# Side-chain replacements in a nanobody designed against a PemK-like protein

The target is a PemK-like protein from Eubacteriales.

Target sequence: MITEGEIWLVNFPFEENPNQFLPRPVIVLNVDLPQILSTKVTKHDPRATDRYDTPIQYWKEANLKYPSTARVSKTVPLKLSNFIHFIGRANFNDLLKIQEMYTEFFFKHM

Starting nanobody, numbered sequentially along the chain: EVQLLESGGGLVQPGGSLRLSCAASGRTSNIKHEGWFRQAPGKGREFVATIRVRRGTTYYGDSVKGRFTISRDNSKNTAYLQMNSLRAEDTAVYYCAAAPLNLVSVTREGLYPYWGQGTQVTVSS

The two are predicted to dock like this:
């Protein structure tokens, strides 16, 4: 069972071509089946052009290989069929900050 | 995009009851958490109660637990706060608030982007 705060490798849609997918780590924000709201994770630093990029402070305890960034603006609903394998669990403070950034993002853009 | 409208406030004697309503309109399918905060004069906002829309799970602030009950009629997009055994310290403006996530920290007002304008509850003899 997939739960909030877990980090998974998933088939994630391309922004440019959303009918195409590549394996990417995500943080699960909410599970309301059949939708699993998930935020893209990247090893790249937060971008100056996107204020919603949120550093994952406790990346090592979350079993991520590199210092990582949650790309809150790349949060999408996924299905169970997109999920490949479990990676780890986000620290509570990281998950809280990501939720804060997502609610602001949602309010301003959605 | 989401508008919240509170009603049901008023004057009540200590020990009495009131039922507050929060009618949601607009893009209500985006509401995943909905709750109540209150603000007494000269004080900050205090968390009162919250409900997860789909699962119905509730959470209450310590000062109201056992006296207040939050519920929701999802077909009407309306949340209710049943307030029993009211005390003078419950006097406040009550605000409905909503969020597009199931929150990990339900008491933090900054996680709720949608707010109503408030309804006054006065508990006085």
């Amino acid at each position: 069972m997939i739960t909030e705060g877990e980090i998974w490798l998933v088939n994630f849609p391309f922004e440019e071509n959303p009918n195409q997918f590549l394996p990417r780590p995500v943080i699960v924000l909410n599970v309301d089946l059949p939708q699993i709201l998930s935020t893209k994770v990247t090893k790249h630093d937060p971008r100056a052009t996107d204020r919603y990029d949120t550093p994952i402070q406790y990346w090592k305890e979350a079993n991520l290989k590199y210092p990582s960034t949650a790309r809150v603006s790349k949060t999408v609903p996924l299905k169970l069929s997109n999920f490949i394998h479990f990676i780890g669990r986000a620290n509570f403070n990281d998950l809280l900050k990501i939720q804060e950034m997502y609610t602001e993002f949602f309010f301003k853009h959605m | 995009e989401v508008q919240l409208l509170e009603s049901g406030g008023g004057l009540v004697q200590p020990g009495g009851s009131l039922r507050l309503s929060c009618a949601a309109s607009g893009r209500t399918s985006n509401i995943k958490h909905e709750g109540w905060f209150r603000q007494a004069p000269g004080k900050g906002r205090e968390f009162v109660a919250t409900i997860r829309v789909r699962r119905g799970t509730t959470y209450y602030g310590d000062s109201v637990k056992g006296r207040f009950t939050i519920s929701r009629d999802n077909s009407k997009n309306t949340a209710y706060l049943q307030m029993n055994s009211l005390r003078a310290e419950d006097t406040a403006v009550y605000y409905c608030a909503a969020a597009p996530l199931n929150l990990v920290s339900v008491t933090r007002e900054g996680l709720y982007p949608y707010w109503g304008q408030g309804t006054q509850v006065t508990v006085s003899s």

All structures and effects reported here come from computational prediction of the interface, not from measurement.

## L101E

The first design puts glutamate in place of Leu101 in CDR3, and predicted affinity falls sharply. In the parent, here the starting nanobody, the leucine lies against target Asn30, Gln99, Tyr102 and Thr103, between a strand and a helix. The variant has no reliable binding pose, plausibly because burying a carboxylate here is costly.

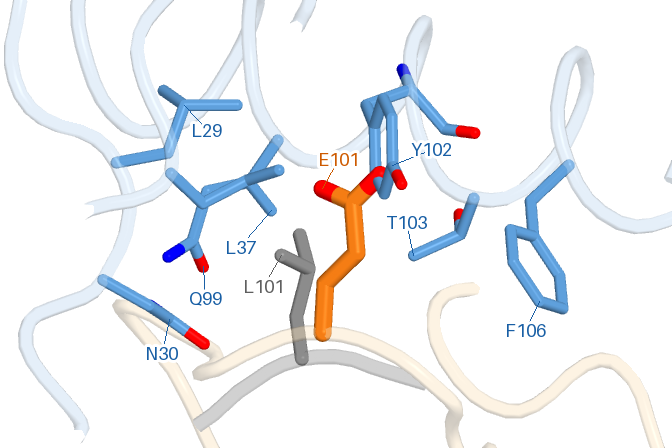
L101E laid onto the parent's pose near target Asn30, Gln99, Tyr102 and Thr103, with the old side chain gray, the new one orange and target residues blue. The close-ups each come from a single predicted structure, whose polar contacts are dashed; the text goes by what most predictions agree on, which may be fewer bonds.

## N30V

With valine replacing the binder's Asn30 in CDR1, computed binding goes up. Both side chains rest on target Phe106, so the partner stays the same, but a nonpolar group probably suits the aromatic ring better than an amide that prefers water. This design becomes the parent.

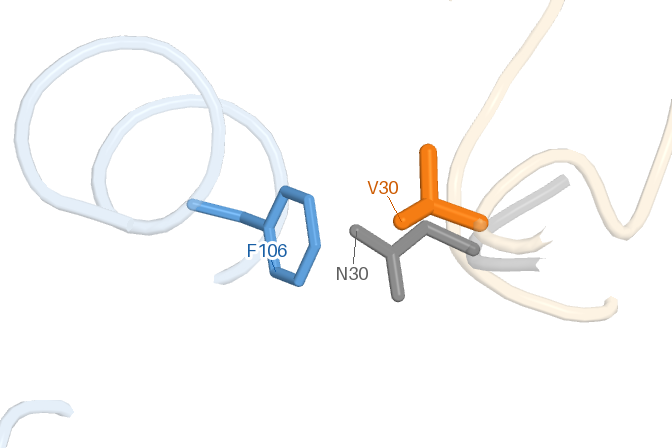
N30V beside target Phe106.

## L103T

Changing CDR3 Leu103 to threonine greatly reduces predicted binding, and the parent is kept. The leucine only grazes target Gln99, whereas threonine hydrogen-bonds to it, and the backbone of binder Gly110 gains a bond to target Thr103. However, neighbouring binder Asn102 loses its packing and a hydrogen bond with target Asn30, along with its backbone bond to Gln99. The new bonds seem to come at the expense of the loop's fit.

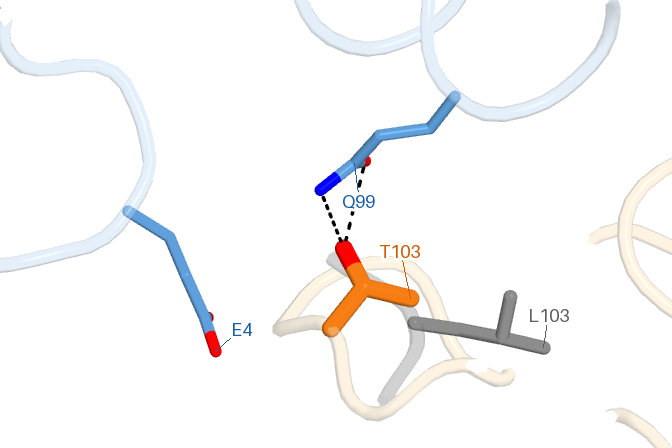
L103T with target Glu4 and Gln99.

## Y114R

Arginine in place of Tyr114, at the end of CDR3, is expected to hurt and is not kept. Either residue lies against target Phe107. A flexible, charged side chain is probably a poorer partner for that phenyl group than tyrosine's broad ring.

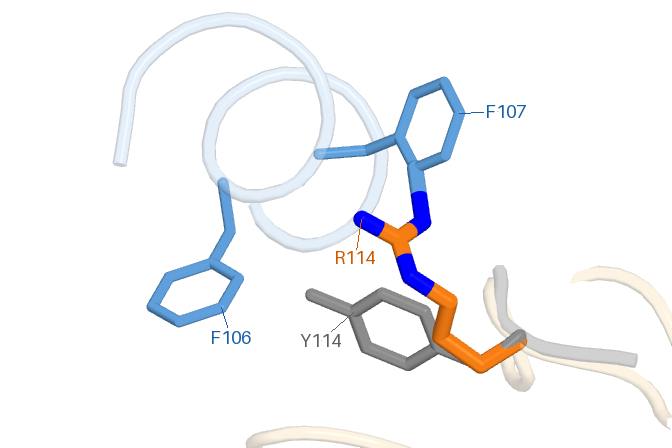
Y114R near target Phe106 and Phe107.

## R27F/R54H

When Arg27 in CDR1 becomes phenylalanine and Arg54 in CDR2 becomes histidine, computed binding goes down. The former arginine hydrogen-bonds to the backbone of target Met110, and the latter brushes target Asp32 and Leu33. Neither new residue holds a contact, and binder Asn102 loses a hydrogen bond to target Asn30. The cost cannot be divided between the replacements, and both are dropped.

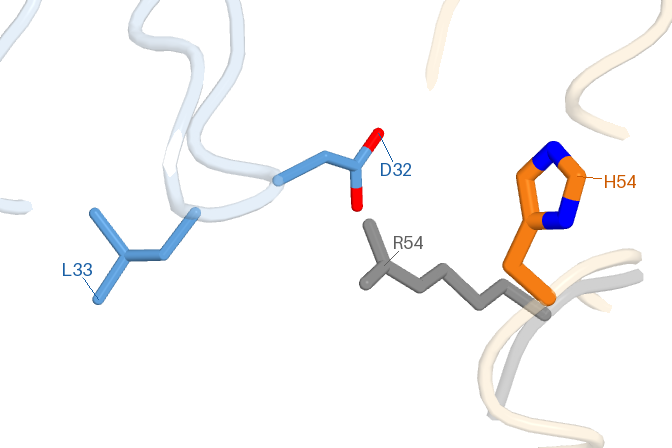
R54H near target Asp32 and Leu33.

## R27E

Replacing Arg27 alone, with glutamate, also lowers predicted affinity. The bond to the backbone of target Met110 disappears with nothing in its place. Arginine can donate a hydrogen bond there, which neither glutamate nor phenylalanine side chains can, and this may explain both results. Arg27 stays.

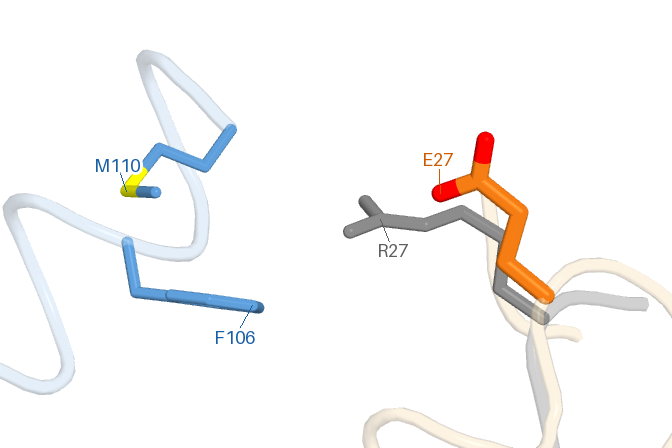
R27E near target Phe106 and Met110.

## R108T/L111I

This design substitutes threonine for Arg108 and isoleucine for Leu111, both in CDR3, and predicted binding is essentially unchanged. Both original residues touch target Leu96. Thr108 instead just reaches target Glu100, while Ile111 retains target Gln99 and Glu100 and adds a backbone hydrogen bond to target Thr103. Binder Ser105 takes up contact with Leu96, so gains may offset losses. The parent stands.

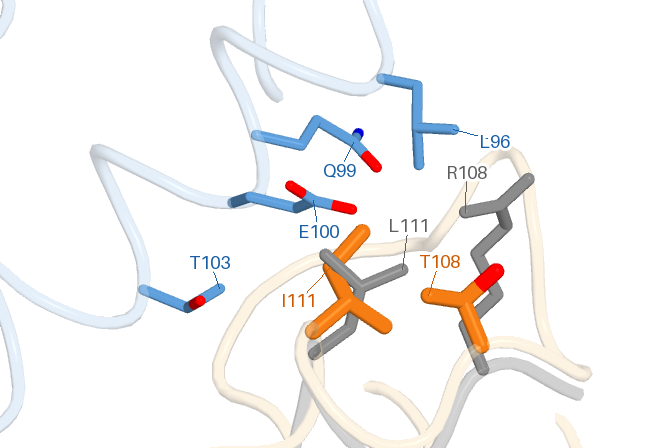
R108T/L111I with target Leu96, Gln99, Glu100 and Thr103.

## Y114H

Histidine at the binder's position 114 brings a steep fall in predicted affinity and is discarded. It still meets target Phe107, as the tyrosine does, and binder Lys32 gains packing against target Asp32. The contacts therefore do not explain the size of the loss, although a smaller, more polar ring may cover Phe107 less well.

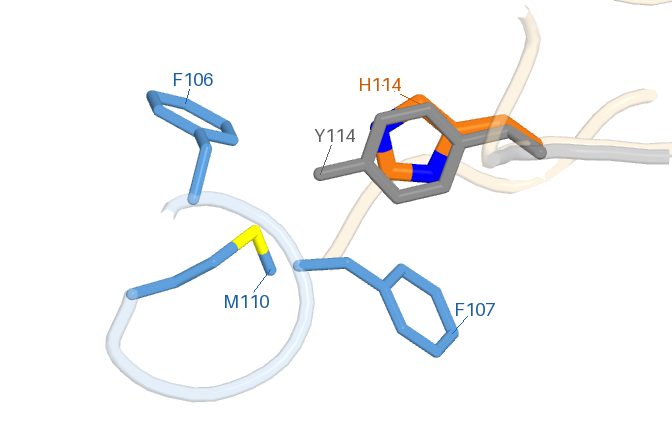
Y114H near target Phe106, Phe107 and Met110.

## R108K/Y114H

Combining lysine at CDR3 position 108 with the same histidine leaves computed binding far below the parent's. Lys108 trades the arginine's contact with target Leu96 for a salt bridge to target Glu100, and binder Arg52 forms another with target Glu4. His114 leaves target Phe107 and only skims Phe106. Since Y114H alone causes a large loss, it is the likely culprit, and two added salt bridges do not compensate. Neither replacement is retained.

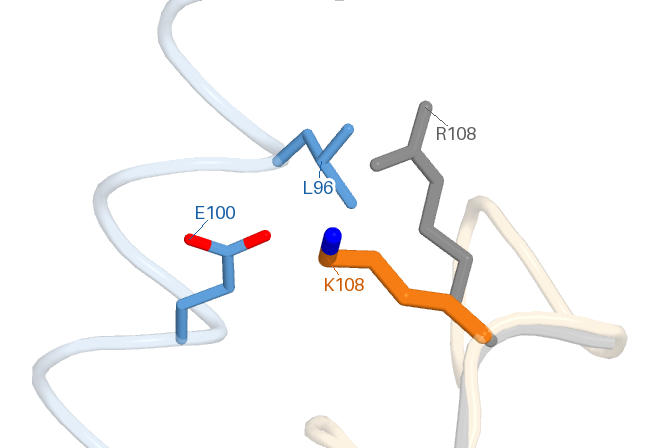
R108K with target Leu96 and Glu100.

## H33D

Exchanging His33 in CDR1 for aspartate improves predicted binding. Neither residue has a lasting contact with the target, and the only other change is that binder Asn102 loses a hydrogen bond to target Asn30. The contacts offer no explanation, though an indirect effect on loop shape is possible. The new parent carries N30V/H33D.

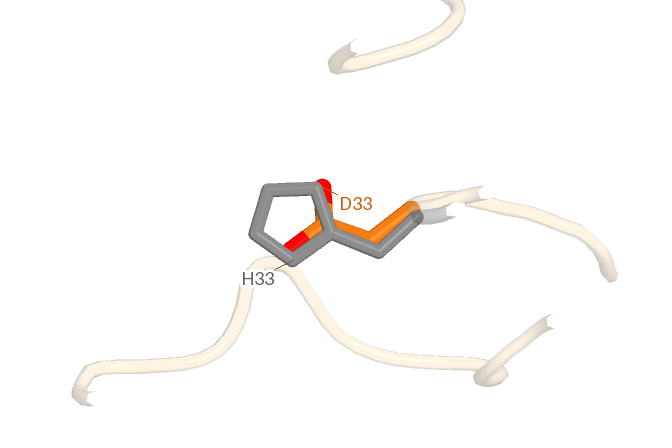
H33D, with no target residue close enough to be drawn.

## V104I

Isoleucine for Val104 in CDR3 leaves predicted affinity about level. Both residues sit against Phe92, Leu95, Leu96 and Gln99 on the target's helix, with a backbone hydrogen bond to Gln99. This largely hydrophobic patch appears to accommodate an extra carbon without rewarding it. The parent keeps valine.

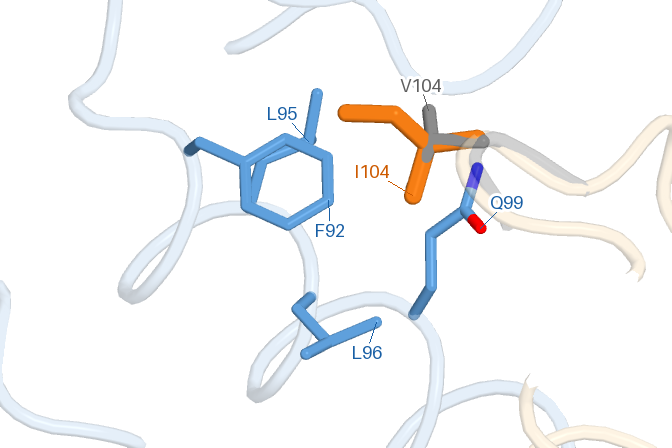
V104I against target Phe92, Leu95, Leu96 and Gln99.

## V30Y/L101M

With tyrosine at CDR1 position 30 and methionine at CDR3 position 101, computed binding goes down steeply. Tyr30 stays on target Phe106, and Met101 keeps target Asn30, Gln99 and Tyr102 but loses Thr103. Binder Arg27 gives up its bond to target Met110, while binder Asn102 gains one to target Glu4 and binder Tyr114 reaches Phe106. Either replacement could be responsible, and neither is carried forward.

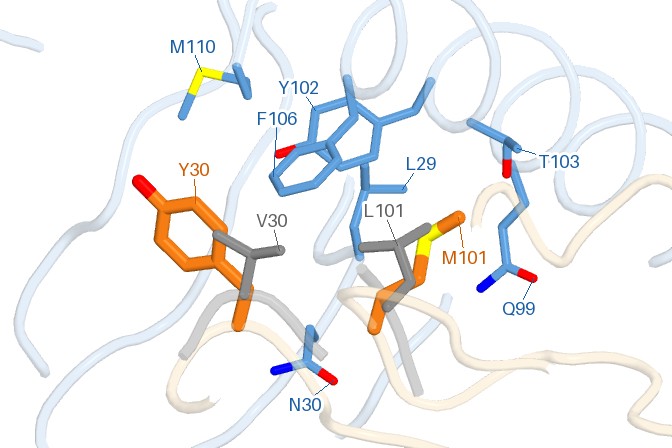
V30Y/L101M with target Asn30, Gln99, Tyr102, Thr103 and Phe106.

## V104L/P113F

Leucine for Val104 together with phenylalanine for Pro113, both in CDR3, is expected to hurt considerably. Leu104 preserves all of the valine's partners, and Phe113 adds target Glu104 to the proline's partners, target Thr103 and Phe107. These contacts do not account for the loss. Removing proline could loosen the loop, or leucine's different branching could fit poorly, but the pair does not separate these ideas. The parent is retained.

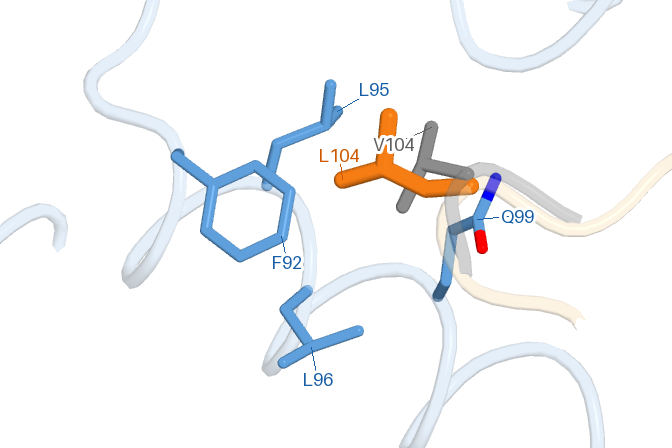
V104L against target Phe92, Leu95, Leu96 and Gln99.

## R54S/P100V

Serine replaces Arg54 in CDR2 and valine replaces Pro100 in CDR3, and predicted affinity rises. In this parent Arg54 forms a salt bridge with target Asp32 and hydrogen-bonds to the backbone of Asp32 and Leu33, whereas serine merely brushes Asp32. Val100 keeps target Phe106, but both it and binder Leu101 lose target Thr103.

In return, binder Asn102 packs against and hydrogen-bonds to target Glu4, and gains a bond to the backbone of target Val31. A better-seated CDR3 may outweigh the lost contacts, although neither replacement can be credited alone. Both join the parent.

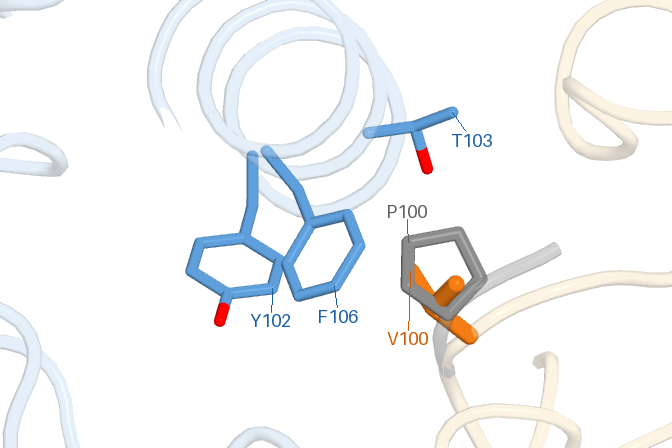
P100V near target Tyr102, Thr103 and Phe106.

## V30L

Lengthening the binder's Val30 to leucine reduces predicted binding, so valine stays. The contact with target Phe106 persists, but binder Leu101 and Asn102 both stop packing against target Asn30, and Asn102 loses its bond to the Val31 backbone. The CDR1 replacement seems to act by unsettling CDR3.

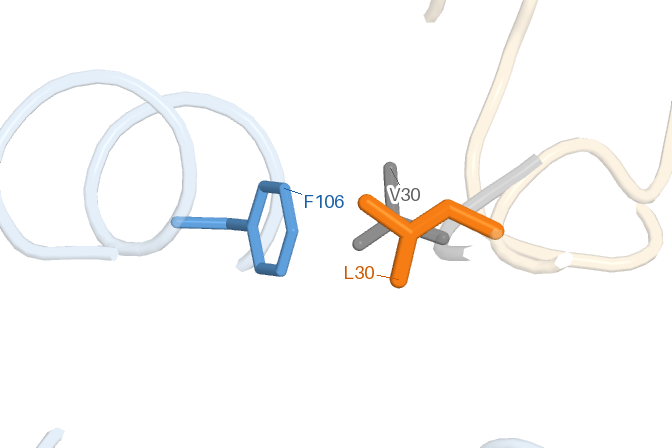
V30L beside target Phe106.

## R108K

Lysine for CDR3 Arg108, now on its own, makes no appreciable difference to computed binding and is not adopted. It lies against target Leu96 as arginine does, presumably through the hydrocarbon stretch that both share. This supports attributing the earlier R108K/Y114H loss to the histidine.

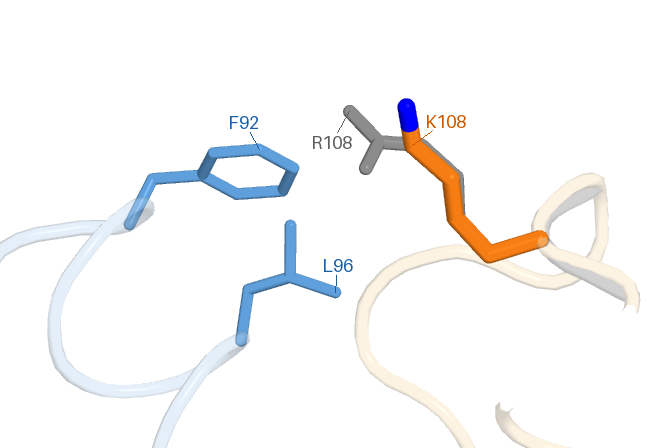
R108K near target Phe92 and Leu96.

## V30F

Predicted binding holds steady when phenylalanine replaces the binder's Val30. The ring meets target Phe106 and no other contacts change. Because phenylalanine is tolerated while the smaller leucine is not, shape appears to matter more here than size. Valine remains in the parent.

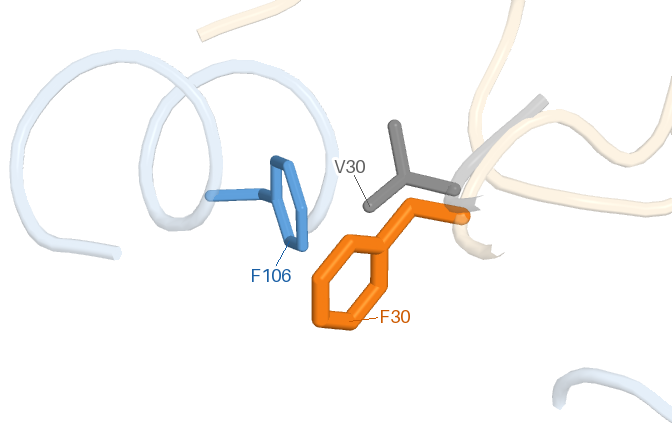
V30F beside target Phe106.

## L101H/P113S

Histidine for Leu101 and serine for Pro113, both in CDR3, send computed binding down sharply. In the parent the leucine contacts target Asn30, Gln99 and Tyr102, and the proline contacts target Thr103 and Phe107. The variant cannot be placed on the target with confidence and is dropped. Making two nonpolar contact residues polar is a plausible cause, though their shares are unknown.

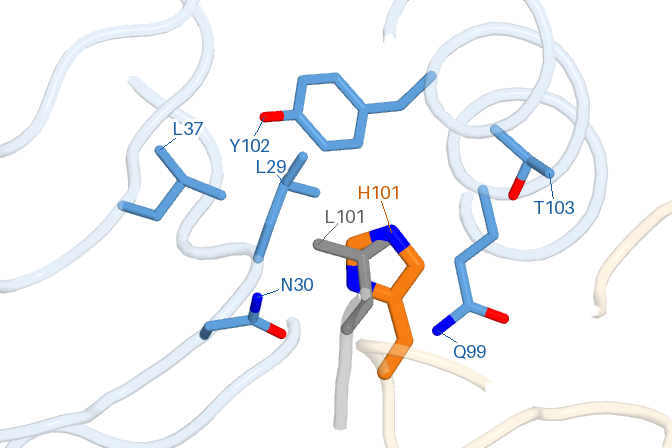
L101H with target Leu29, Asn30, Leu37, Gln99, Tyr102 and Thr103.

## L101N/R108K

Asparagine at CDR3 position 101, paired with lysine at 108, greatly lowers predicted affinity, and the parent is kept. Asn101 retains target Gln99 and hydrogen-bonds to target Thr103, but no longer packs against target Asn30 or Tyr102. Binder Val100 picks up contacts with those two, while binder Asn102 loses its Asn30 packing and its bond to target Val31. Lys108 stays on target Leu96 and is neutral alone in this parent, which points to L101N. Polar contacts seem a poor substitute for leucine's nonpolar bulk.

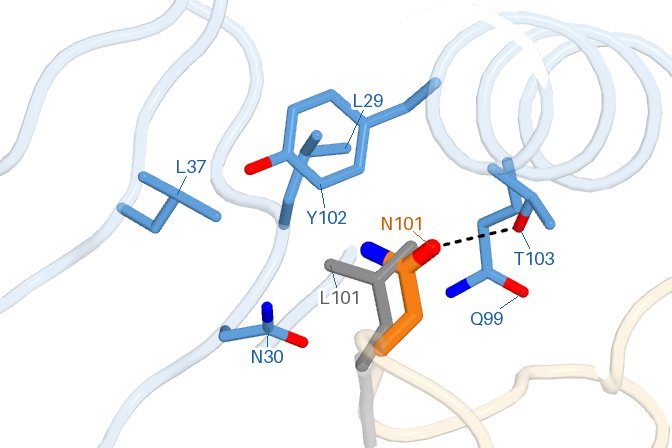
L101N with target Leu29, Asn30, Leu37, Gln99, Tyr102 and Thr103.

## The resulting nanobody and what the target favors

The best design carries N30V/H33D/R54S/P100V. Its interface is modelled with confidence, and its predicted binding is far better than the starting nanobody's.

Final sequence: EVQLLESGGGLVQPGGSLRLSCAASGRTSVIKDEGWFRQAPGKGREFVATIRVSRGTTYYGDSVKGRFTISRDNSKNTAYLQMNSLRAEDTAVYYCAAAVLNLVSVTREGLYPYWGQGTQVTVSS

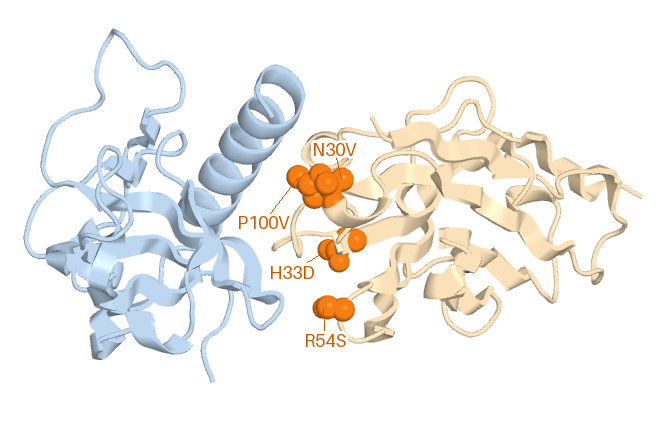
The whole final complex, with the target pale blue, the binder pale orange and side chains that differ from the start as orange spheres.

The predictions favor a largely nonpolar CDR3 laid along the target's helical surface from Phe92 to Phe107. Leucine is preferred at binder position 101, against target Asn30, Gln99 and Tyr102, since every design that replaces it is computed to bind far worse. Position 104 takes valine or isoleucine on the patch around target Phe92, Leu95 and Leu96. Target Phe107 is best met by Tyr114 and Pro113, although the proline is only ever replaced in pairs. Target Phe106 is covered by binder Val100 and by valine or phenylalanine at position 30.

The favored polar contacts come from binder Asn102, which bonds to target Glu4, Asn30, Val31 and Gln99, and from binder Arg27, which reaches the Met110 backbone. Binder Lys32 also forms a salt bridge with target Asp32, though its contribution is untested. Position 108 accepts arginine or lysine, aspartate is preferred to histidine at 33, and Arg54 can give way to serine in company with P100V.

The predictions argue against polar or charged residues at binder position 101, histidine or arginine at 114, threonine at 103, leucine at 30 and loss of Arg27. An added hydrogen bond or salt bridge is no assurance of better computed binding, particularly when nonpolar packing is given up alongside it.